User: The target is the PqqD family peptide modification chaperone, and the binder is an antibody Fv, with each chain numbered sequentially.
Target sequence: MMKNDRNVLEMIPVRNEKILWEVKEDKVLLTINRDRTFDRLMNKLFKTPLKTTVELEEFGSFVWQKCDGTNTIGDLSNLLEENFGEKAHPVLERLLIYMKSLRENNFIHLK
Starting heavy-chain and light-chain sequences: VH: EVKLLESGPGLVAPSESLSITCTISGFSITDYLISWIRQPPGKGLEWLGVISNKGGTVFNSLFKSRLSITRDNSKSQVFLEMDSLQTDDTAMYYCAKLTDTLVMDYWGQGTSVTVSS VL: EIVMTQSPKFMSTSIGDRVNITCKATQNVDNAFTWYQQKPGQSPQALIFLASLPMTGVPARFTGSGSGTDFTLTINNVKSEDLADYFCLQGGGEELTFGSGTKLEIK

The two are predicted to dock like this:
């Protein structure tokens, strides 16, 4: 990925369609199937499979909702600046770190 | 708004038992886990155990023989019991809400327990 | 049984500096990993969960990185209010385990 000739600002993040989500009190709640990451402790507590709920904070909730396949990372940077102003600064650096986090958690992919 | 409040005895004699109550408000769902943590003065955090909304428990293996965690849903309370206290059990004791991603996102203010003659 | 080795134990730094705090697990915990801040006289507060996602209200200068066994909390542009103890927590095992903590002082 890092040695890709393509400008990262032109990449388009897309939500993983297997992840259900809703907006509650202006924050995104993701619902994912329980995976092996949390299985050891949770299996000791429960006999049946559980869904895992992940709450995103305000910045991440905004970004998540815009990862619909129609926005480049550059577009997202502009949208964050428009919506949050100074509160989003440093916008691009923060956004790129967040995109890496979402991809590493398999919440999005980049096309 | 989720709030947790610990209530304990303050002072306990060596070899006696500790009982701490965590009173919870702001719960509208039954899926929360409650974790217990302690912090000896000037030292780090020690996880003690967790109880699920259905009563299942997991304990820190170092304390398992001395610990019990129970709950009373009608009173929105969770209880920590610890037996055979010694002076090195002196600590701040916390209860915390534990999320599905194993984050303690809401903590009580803690209750101080001193084990002394 | 998963042991967490946290370093440094103590760090003194200046406002504006960049600080790295590390935790190393004896077994793979994937991204079941959380960083906590405890300011003097307060209960701990979660900062970063799933190794790298910020909690609500956490300033952008706090970032988390790593997966598996090696994790880093980075504080960029340290401010006076960052004076605190910092703890990691692993959740990949059968029990939860805190790191031993890092005391951050601001000169």
């Amino acid at each position: 990925m890092m040695k890709n000739d393509r400008n990262v600002l032109e990449m388009i993040p897309v939500r993983n369609e297997k992840i259900l989500w809703e907006v509650k009190e202006d924050k995104v709640l993701l619902t994912i199937n329980r995976d092996r990451t949390f299985d050891r402790l949770m299996n000791k507590l429960f006999k049946t499979p559980l869904k895992t709920t992940v709450e995103l904070e305000e910045f991440g909730s905004f970004v998540w909702q815009k990862c619909d396949g129609t926005n480049t990372i550059g577009d997202l940077s502009n949208l964050l600046e428009e919506n949050f102003g100074e509160k989003a600064h440093p916008v691009l650096e923060r956004l790129l770190i967040y995109m890496k986090s979402l991809r590493e958690n398999n919440f999005i992919h980049l096309k | 708004e989720v709030k947790l409040l610990e209530s304990g005895p303050g002072l306990v004699a060596p070899s006696e038992s500790l009982s701490i109550t965590c009173t919870i408000s702001g719960f509208s769902i039954t899926d929360y886990l409650i974790s217990w943590i302690r912090q000896p003065p000037g030292k780090g955090l020690e996880w003690l155990g967790v109880i699920s909304n259905k009563g299942g428990t997991v304990f820190n293996s170092l304390f398992k023989s001395r610990l019990s965690i129970t709950r009373d849903n009608s009173k929105s309370q969770v209880f920590l019991e610890m037996d055979s206290l010694q002076t090195d059990d002196t600590a701040m004791y916390y209860c915390a809400k534990l999320t599905d991603t194993l984050v303690m996102d809401y903590w009580g203010q803690g209750t101080s327990v001193t084990v002394s003659s | 049984e998963i042991v967490m080795t946290q370093s440094p134990k103590f760090m003194s730094t200046s406002i504006g500096d960049r600080v790295n705090i590390t935790c190393k697990a004896t077994q793979n915990v994937d991204n079941a990993f959380t960083w906590y801040q405890q300011k003097p006289g307060q209960s701990p507060q979660a900062l970063i969960f799933l190794a790298s996602l910020p909690m609500t209200g956490v300033p952008a200068r706090f970032t988390g990185s790593g997966s598996g066994t090696d994790f880093t909390l980075t504080i960029n542009n340290v401010k006076s209010e960052d004076l605190a103890d910092y703890f990691c927590l692993q959740g990949g095992g059968e029990e939860l385990t805190f790191g031993s903590g890092t005391k951050l002082e601001i000169k």
Structures and outcomes alike are computed, not measured: each binding effect is inferred from how a structure prediction model rates the interface. The starting design is the first baseline. Would a light-chain L53I candidate, a swap in CDR-L2, outcompete it for the target?

Expert: No, the prediction is that it would plausibly lose. In the baseline, L53 packs against target Y98. I53 rests on F107 instead, and light-chain D30 also loses its contact with T37. The two side chains are equally greasy, so the likely issue is shape: isoleucine's branch sits closer to the backbone and seems to suit the Y98 surface less well. L53 stays.

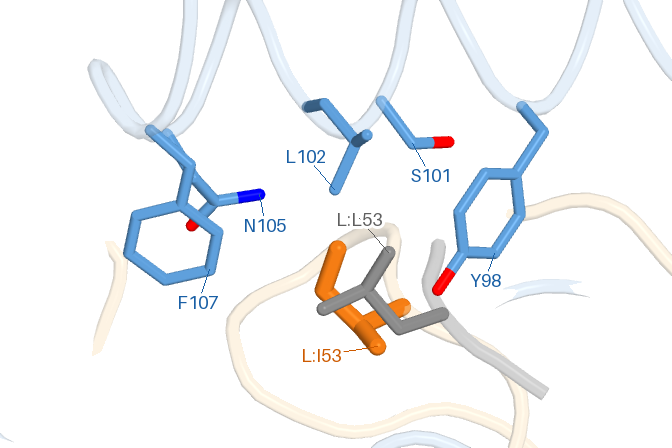
Light-chain L53I near target Y98 and F107, with the old side chain in gray, the new one in orange and the target's residues in blue. Each close-up shows one of several predicted models, with close polar atoms joined by dashes; some don't hold up in repeat predictions, and the text doesn't count them.

User: True or false: light-chain N31R/E94D, pairing a CDR-L1 swap with a CDR-L3 swap, makes the binder a weaker binder of the target.

Expert: False; it is predicted to become a stronger binder, and both swaps are carried forward. N31 only hydrogen-bonds to target N105. R31 keeps that bond, packs on E104 and N105, and adds a salt bridge with E104. At position 94, the glutamate's salt bridge with K44 gives way to one between D94 and R40, with D94 still packing on K44. Arginine's positive charge opposite E104 probably contributes, but the swaps arrive together, so neither can claim the gain.

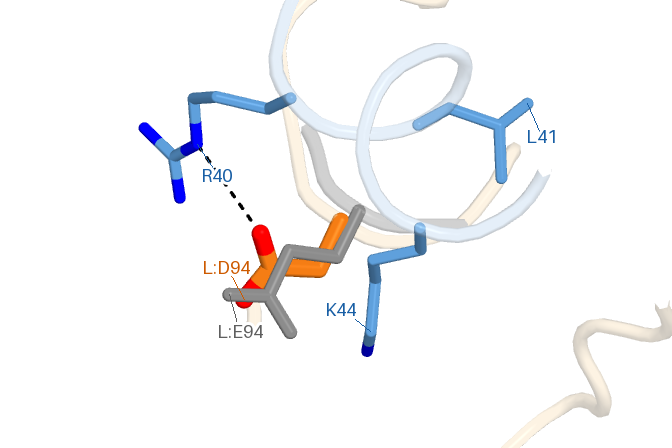
Light-chain E94D beside target R40, L41 and K44.

User: How does light-chain D30G, in CDR-L1, stack up against the new baseline on binding?

Expert: Ahead of it, by prediction, so G30 joins the baseline. That is surprising from the contacts alone. D30 packs on target T37, while G30 has only a faint touch on F38. Elsewhere, heavy-chain L102 moves from F38 to M42, light-chain D94 now packs on R40, and heavy-chain S52 loses L45. These changes don't clearly explain the gain; they suggest only that the aspartate side chain isn't needed here.

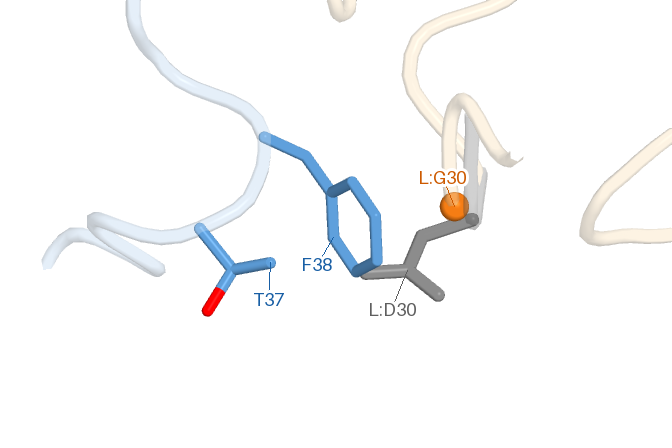
Light-chain D30G near target T37 and F38.

User: Suppose heavy-chain L102Y and light-chain D94Q, both in third CDR loops, were introduced together. What would happen to binding?

Expert: It would probably weaken a great deal, according to the model, so the baseline stands. L102 packs on target M42; Y102 instead packs on F38 and D39 and hydrogen-bonds to D39. D94 packs on R40 and K44, whereas Q94 reaches only T37. The whole pose shifts, and heavy-chain L33 and V50 lose their contacts with M42, F46 and L45. Glutamine also gives up a negative charge beside two basic residues, a plausible part of the cost, though the pair can't be separated.

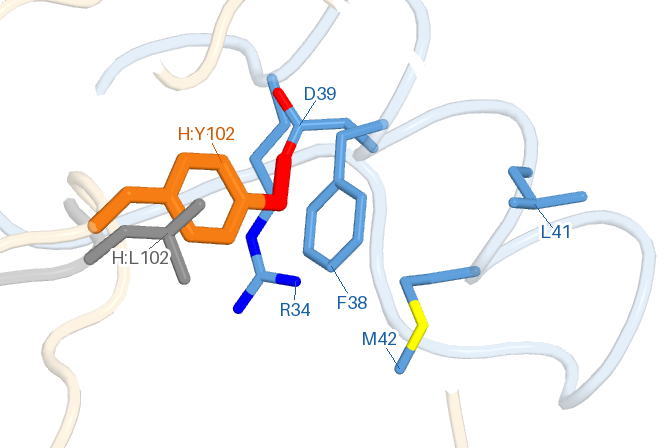
Heavy-chain L102Y among target F38, D39, L41 and M42.

User: Would light-chain N28F/L53I, in CDR-L1 and CDR-L2, help or hurt the interaction with the target?

Expert: Hurt, and badly, in the prediction. N28 packs on target F38, but F28 finds no lasting contact. I53 again trades Y98 for F107, and light-chain D94 loses R40. The larger F28 ring may simply not fit where asparagine did. L53I alone already scored worse on the starting design, but how the damage divides here is unknown. Both swaps are dropped.

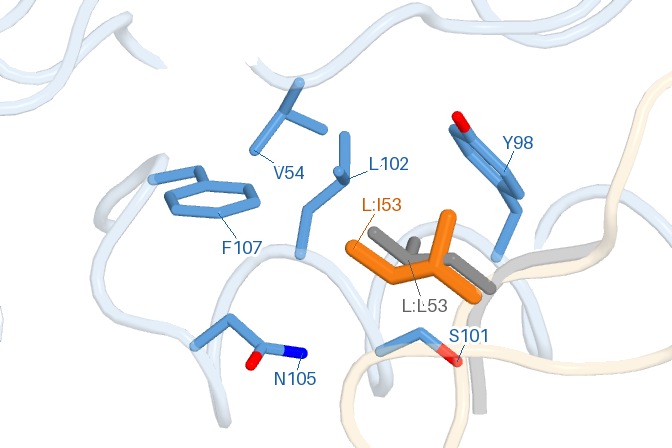
Light-chain L53I near target Y98 and F107, in the candidate that also carries N28F.

User: Evaluate the effect of heavy-chain S52R/L102K, in CDR-H2 and CDR-H3, on the affinity of the binder for the target.

Expert: Predicted affinity decreases sharply, and the baseline is kept. There, S52 packs on target F46 and L102 on M42. With both swaps in place, the model no longer settles on a reliable binding arrangement, so there are no new contacts to compare. A likely reason is that two long, charged side chains replace small or greasy ones against a hydrophobic surface. Which swap matters more is open.

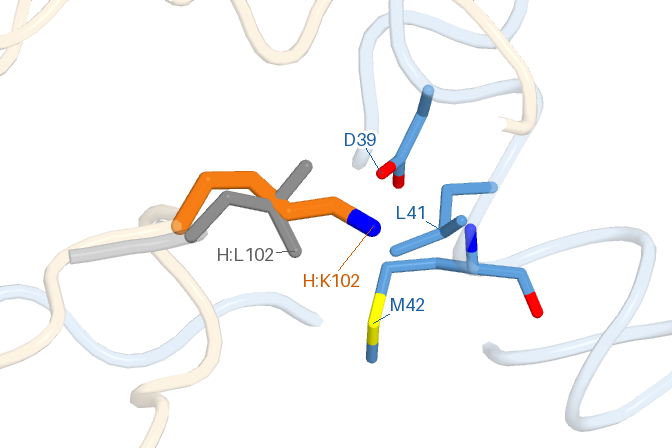
Heavy-chain L102K near target D39, L41 and M42, with the candidate laid onto the earlier design's pose.

User: Would a light-chain G93V candidate, in CDR-L3, outcompete the baseline for the target?

Expert: No, it would plausibly lose, by the model's estimate. G93 forms a backbone-to-backbone hydrogen bond with target L41. V93 loses it and only grazes R40 and L41. Light-chain D94 gains a salt bridge with K44, but that doesn't rescue the prediction. Valine's added bulk probably keeps the loop from sitting as close. G93 remains.

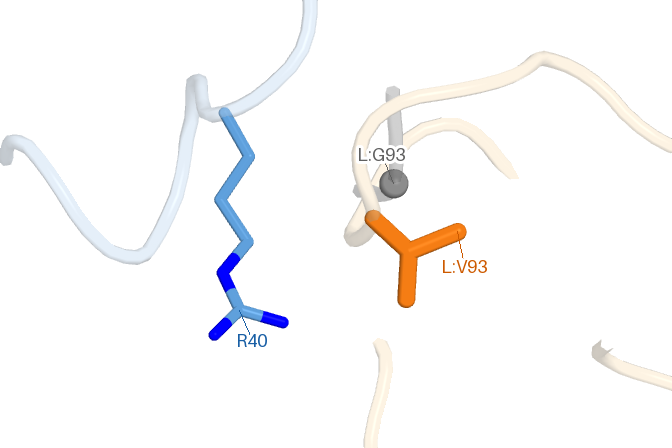
Light-chain G93V beside target R40.

User: True or false: light-chain F49K, a framework swap, makes the binder a weaker binder of the target.

Expert: True; it is predicted to become much weaker, so F49 stays. F49 packs on target V54. K49 gives that up for a side-chain hydrogen bond to the backbone of E55, while light-chain D94 loses its packing on R40. The new bond evidently doesn't pay for the loss, perhaps because a greasy aromatic suits V54 better than a charged chain does.

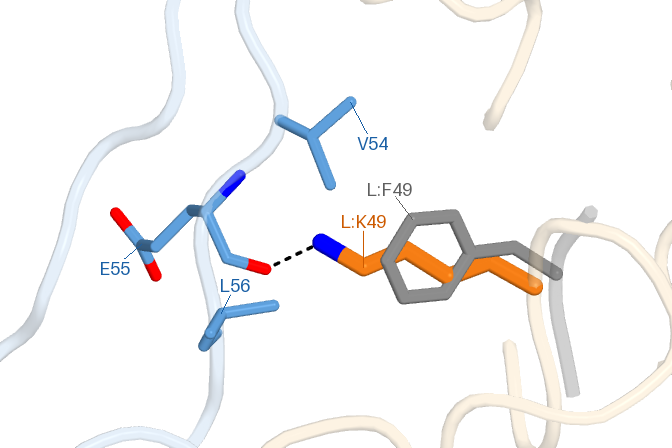
Light-chain F49K near target V54 and E55.

User: How does light-chain R31K/D94E, in CDR-L1 and CDR-L3, stack up against the baseline?

Expert: Behind it, by prediction, and neither swap is kept. R31 packs on target E104 and N105, with a salt bridge to the first and a hydrogen bond to the second. K31 keeps only the salt bridge. E94, meanwhile, forms salt bridges with both R40 and K44, which looks like a gain on paper. Lysine has fewer hydrogen-bonding groups than arginine, which may explain the lost N105 bond, but the two effects can't be untangled.

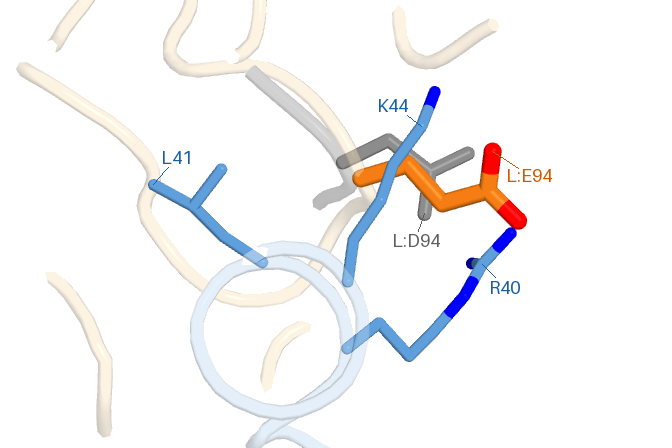
Light-chain D94E beside target R40, L41 and K44.

User: Suppose light-chain L50V, in CDR-L2, were introduced. What would happen to binding?

Expert: It would likely weaken, and by a wide margin in the prediction. L50 packs on target V54; V50 shifts to F38. Heavy-chain S52 and L102 pick up L45 and F38, but light-chain G93 loses its backbone bond with L41 and D94 its packing on R40. Valine is shorter, so it probably fills the space near V54 less well. L50 is retained.

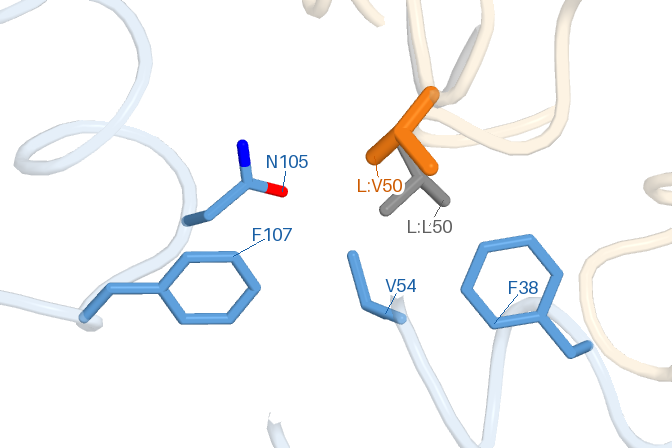
Light-chain L50V near target F38 and V54.

User: Would light-chain R31M/P54K, in CDR-L1 and CDR-L2, help or hurt the interaction?

Expert: Hurt, severely, in the model's view, so the baseline is unchanged. It has R31 engaging target E104 and N105, and P54 packing on E57 and Y98. With both swaps, no trustworthy pose emerges, so their replacements' contacts can't be read. Methionine has no charge to offer E104, a likely handicap, but P54K may share the blame.

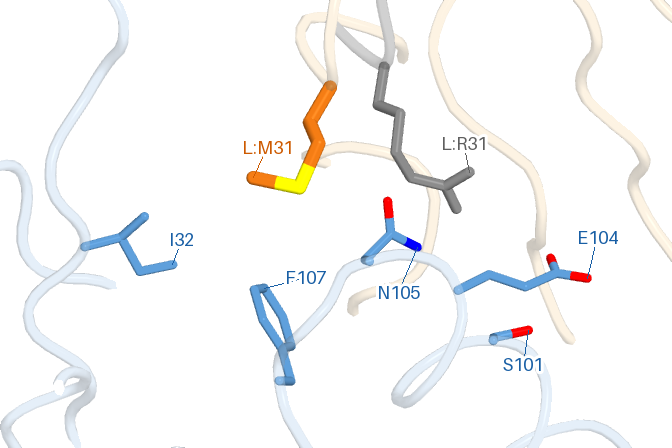
Light-chain R31M near target E104 and N105.

User: Evaluate the effect of light-chain G92P, in CDR-L3, on affinity.

Expert: Predicted affinity decreases, and G92 stays. G92 lies lightly against target T37, F38, D39 and R40; P92 only brushes R40. Heavy-chain S52 gains L45 and light-chain D94 gains a salt bridge with K44, yet the candidate still falls short. Proline is bulkier and more rigid than glycine, which may stop the loop from following the target here.

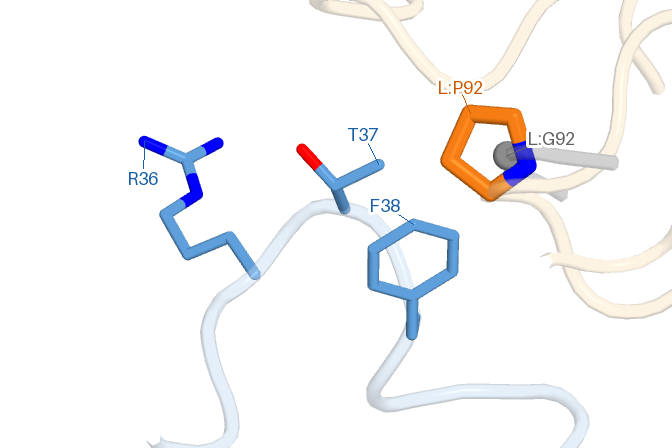
Light-chain G92P near target T37 and F38.

User: Would a heavy-chain D100S candidate, in CDR-H3, outcompete the baseline?

Expert: Yes, plausibly it would, by prediction, and S100 enters the baseline. D100 packs on target T52 and its side chain hydrogen-bonds to the backbone of T53. S100 keeps both contacts and adds a hydrogen bond from its own backbone to R34, though light-chain D94 loses its packing on R40. A small, uncharged polar residue seems to suit this spot.

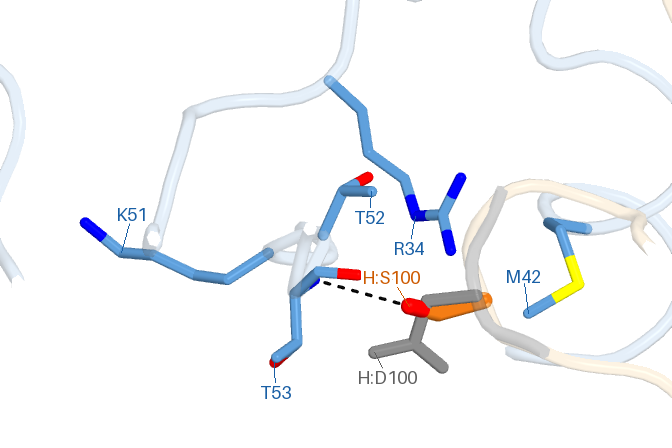
Heavy-chain D100S among target R34, T52 and T53.

User: True or false: heavy-chain K54E, in CDR-H2, makes the binder a weaker binder of the target.

Expert: False; its predicted binding barely shifts. K54 has no steady contact with the target, while E54 packs on F46. Even a reversal of charge matters little, suggesting that this position carries little of the interface. With no gain, K54 is kept.

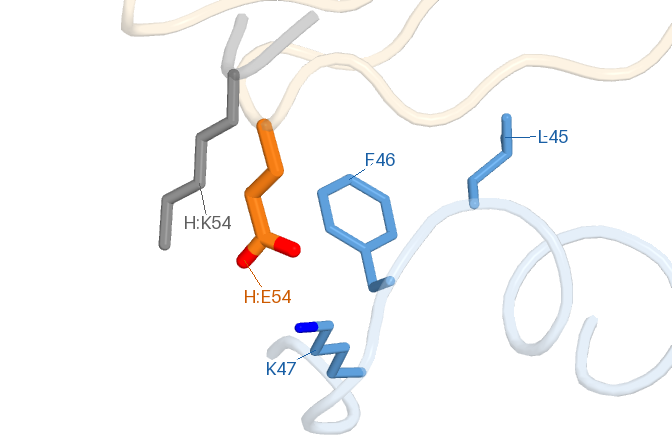
Heavy-chain K54E near target L45, F46 and K47.

User: How does heavy-chain S100W, in CDR-H3, stack up against the baseline?

Expert: Far behind it, by prediction, so S100 stays. W100 still packs on target T52 and adds M42 and F46, while heavy-chain V58 and L102 both gain L41. But the hydrogen bonds to R34 and T53 disappear. Tryptophan is probably too large for a place where serine fits, and the extra greasy contact doesn't compensate.

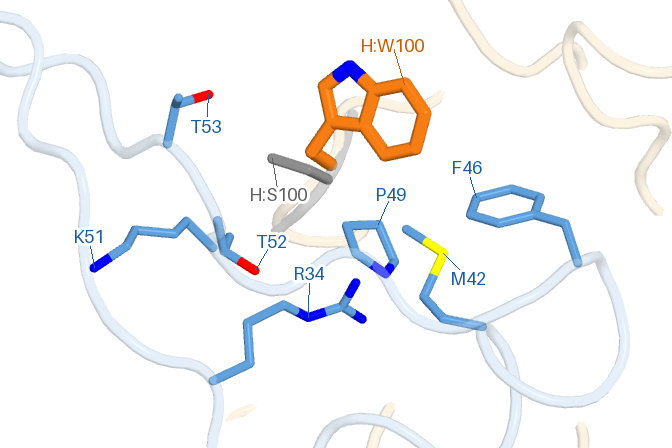
Heavy-chain S100W among target R34, M42, F46, T52 and T53.

User: Suppose heavy-chain V58W, in CDR-H2, were introduced. What would happen to binding?

Expert: Probably little change at all, the model suggests. V58 packs on target K44 and L45; W58 packs on K44 and L41. One greasy contact replaces another, which may be why the result is level. V58 is kept.

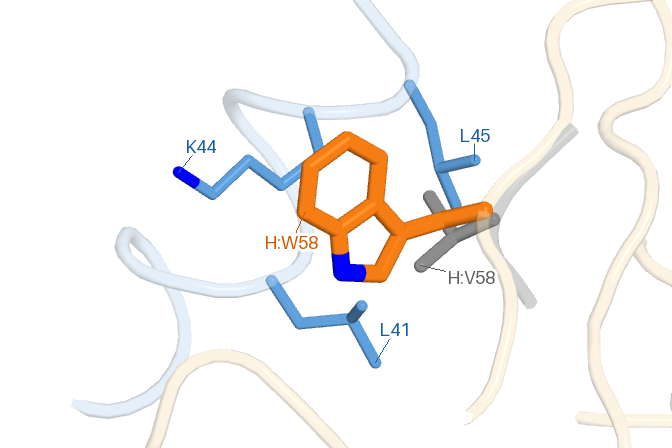
Heavy-chain V58W near target L41, K44 and L45.

User: Which design ends up best, and what does this target want from a binder?

Expert: The best is the baseline carrying light-chain N31R, E94D and D30G plus heavy-chain D100S, predicted to bind far better than the start.
Final heavy-chain and light-chain sequences: VH: EVKLLESGPGLVAPSESLSITCTISGFSITDYLISWIRQPPGKGLEWLGVISNKGGTVFNSLFKSRLSITRDNSKSQVFLEMDSLQTDDTAMYYCAKLTSTLVMDYWGQGTSVTVSS VL: EIVMTQSPKFMSTSIGDRVNITCKATQNVGRAFTWYQQKPGQSPQALIFLASLPMTGVPARFTGSGSGTDFTLTINNVKSEDLADYFCLQGGGDELTFGSGTKLEIK

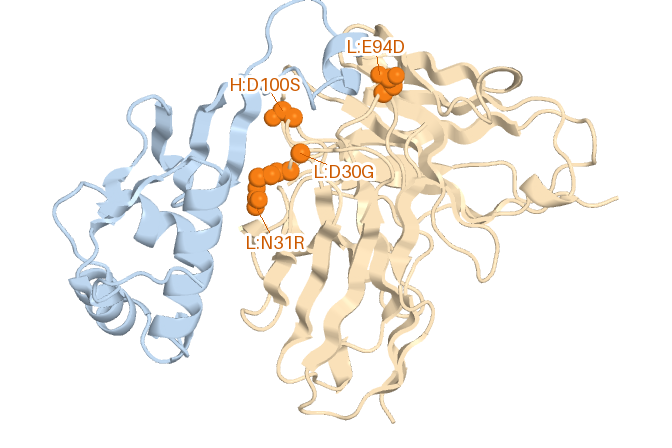
The whole final complex, with the target in pale blue, the binder in pale orange and the side chains that differ from the start as orange spheres.

The predictions favor greasy side chains in the light chain at F49 and L50, against target V54, and at L53, against Y98. Shape counts too: valine at 50 and isoleucine at 53 both fall behind leucine. Position 31 appears to want arginine, facing E104 and N105, and position 94 an acid near R40 and K44. Aspartate is the better-supported choice there, but every test of 94 came with another swap, so that advice is tentative.

In CDR-L3, keep G92 and G93, avoiding bulk. In CDR-L1, glycine is favored over aspartate at 30, for reasons the contacts leave unclear. Heavy-chain position 100 wants something small and polar: serine beats aspartate, and tryptophan fails badly. Leucine looks safest at heavy-chain 102, against M42, though its replacements were tested only in pairs. Heavy-chain 54 and 58 tolerate the changes tried, so they offer little leverage.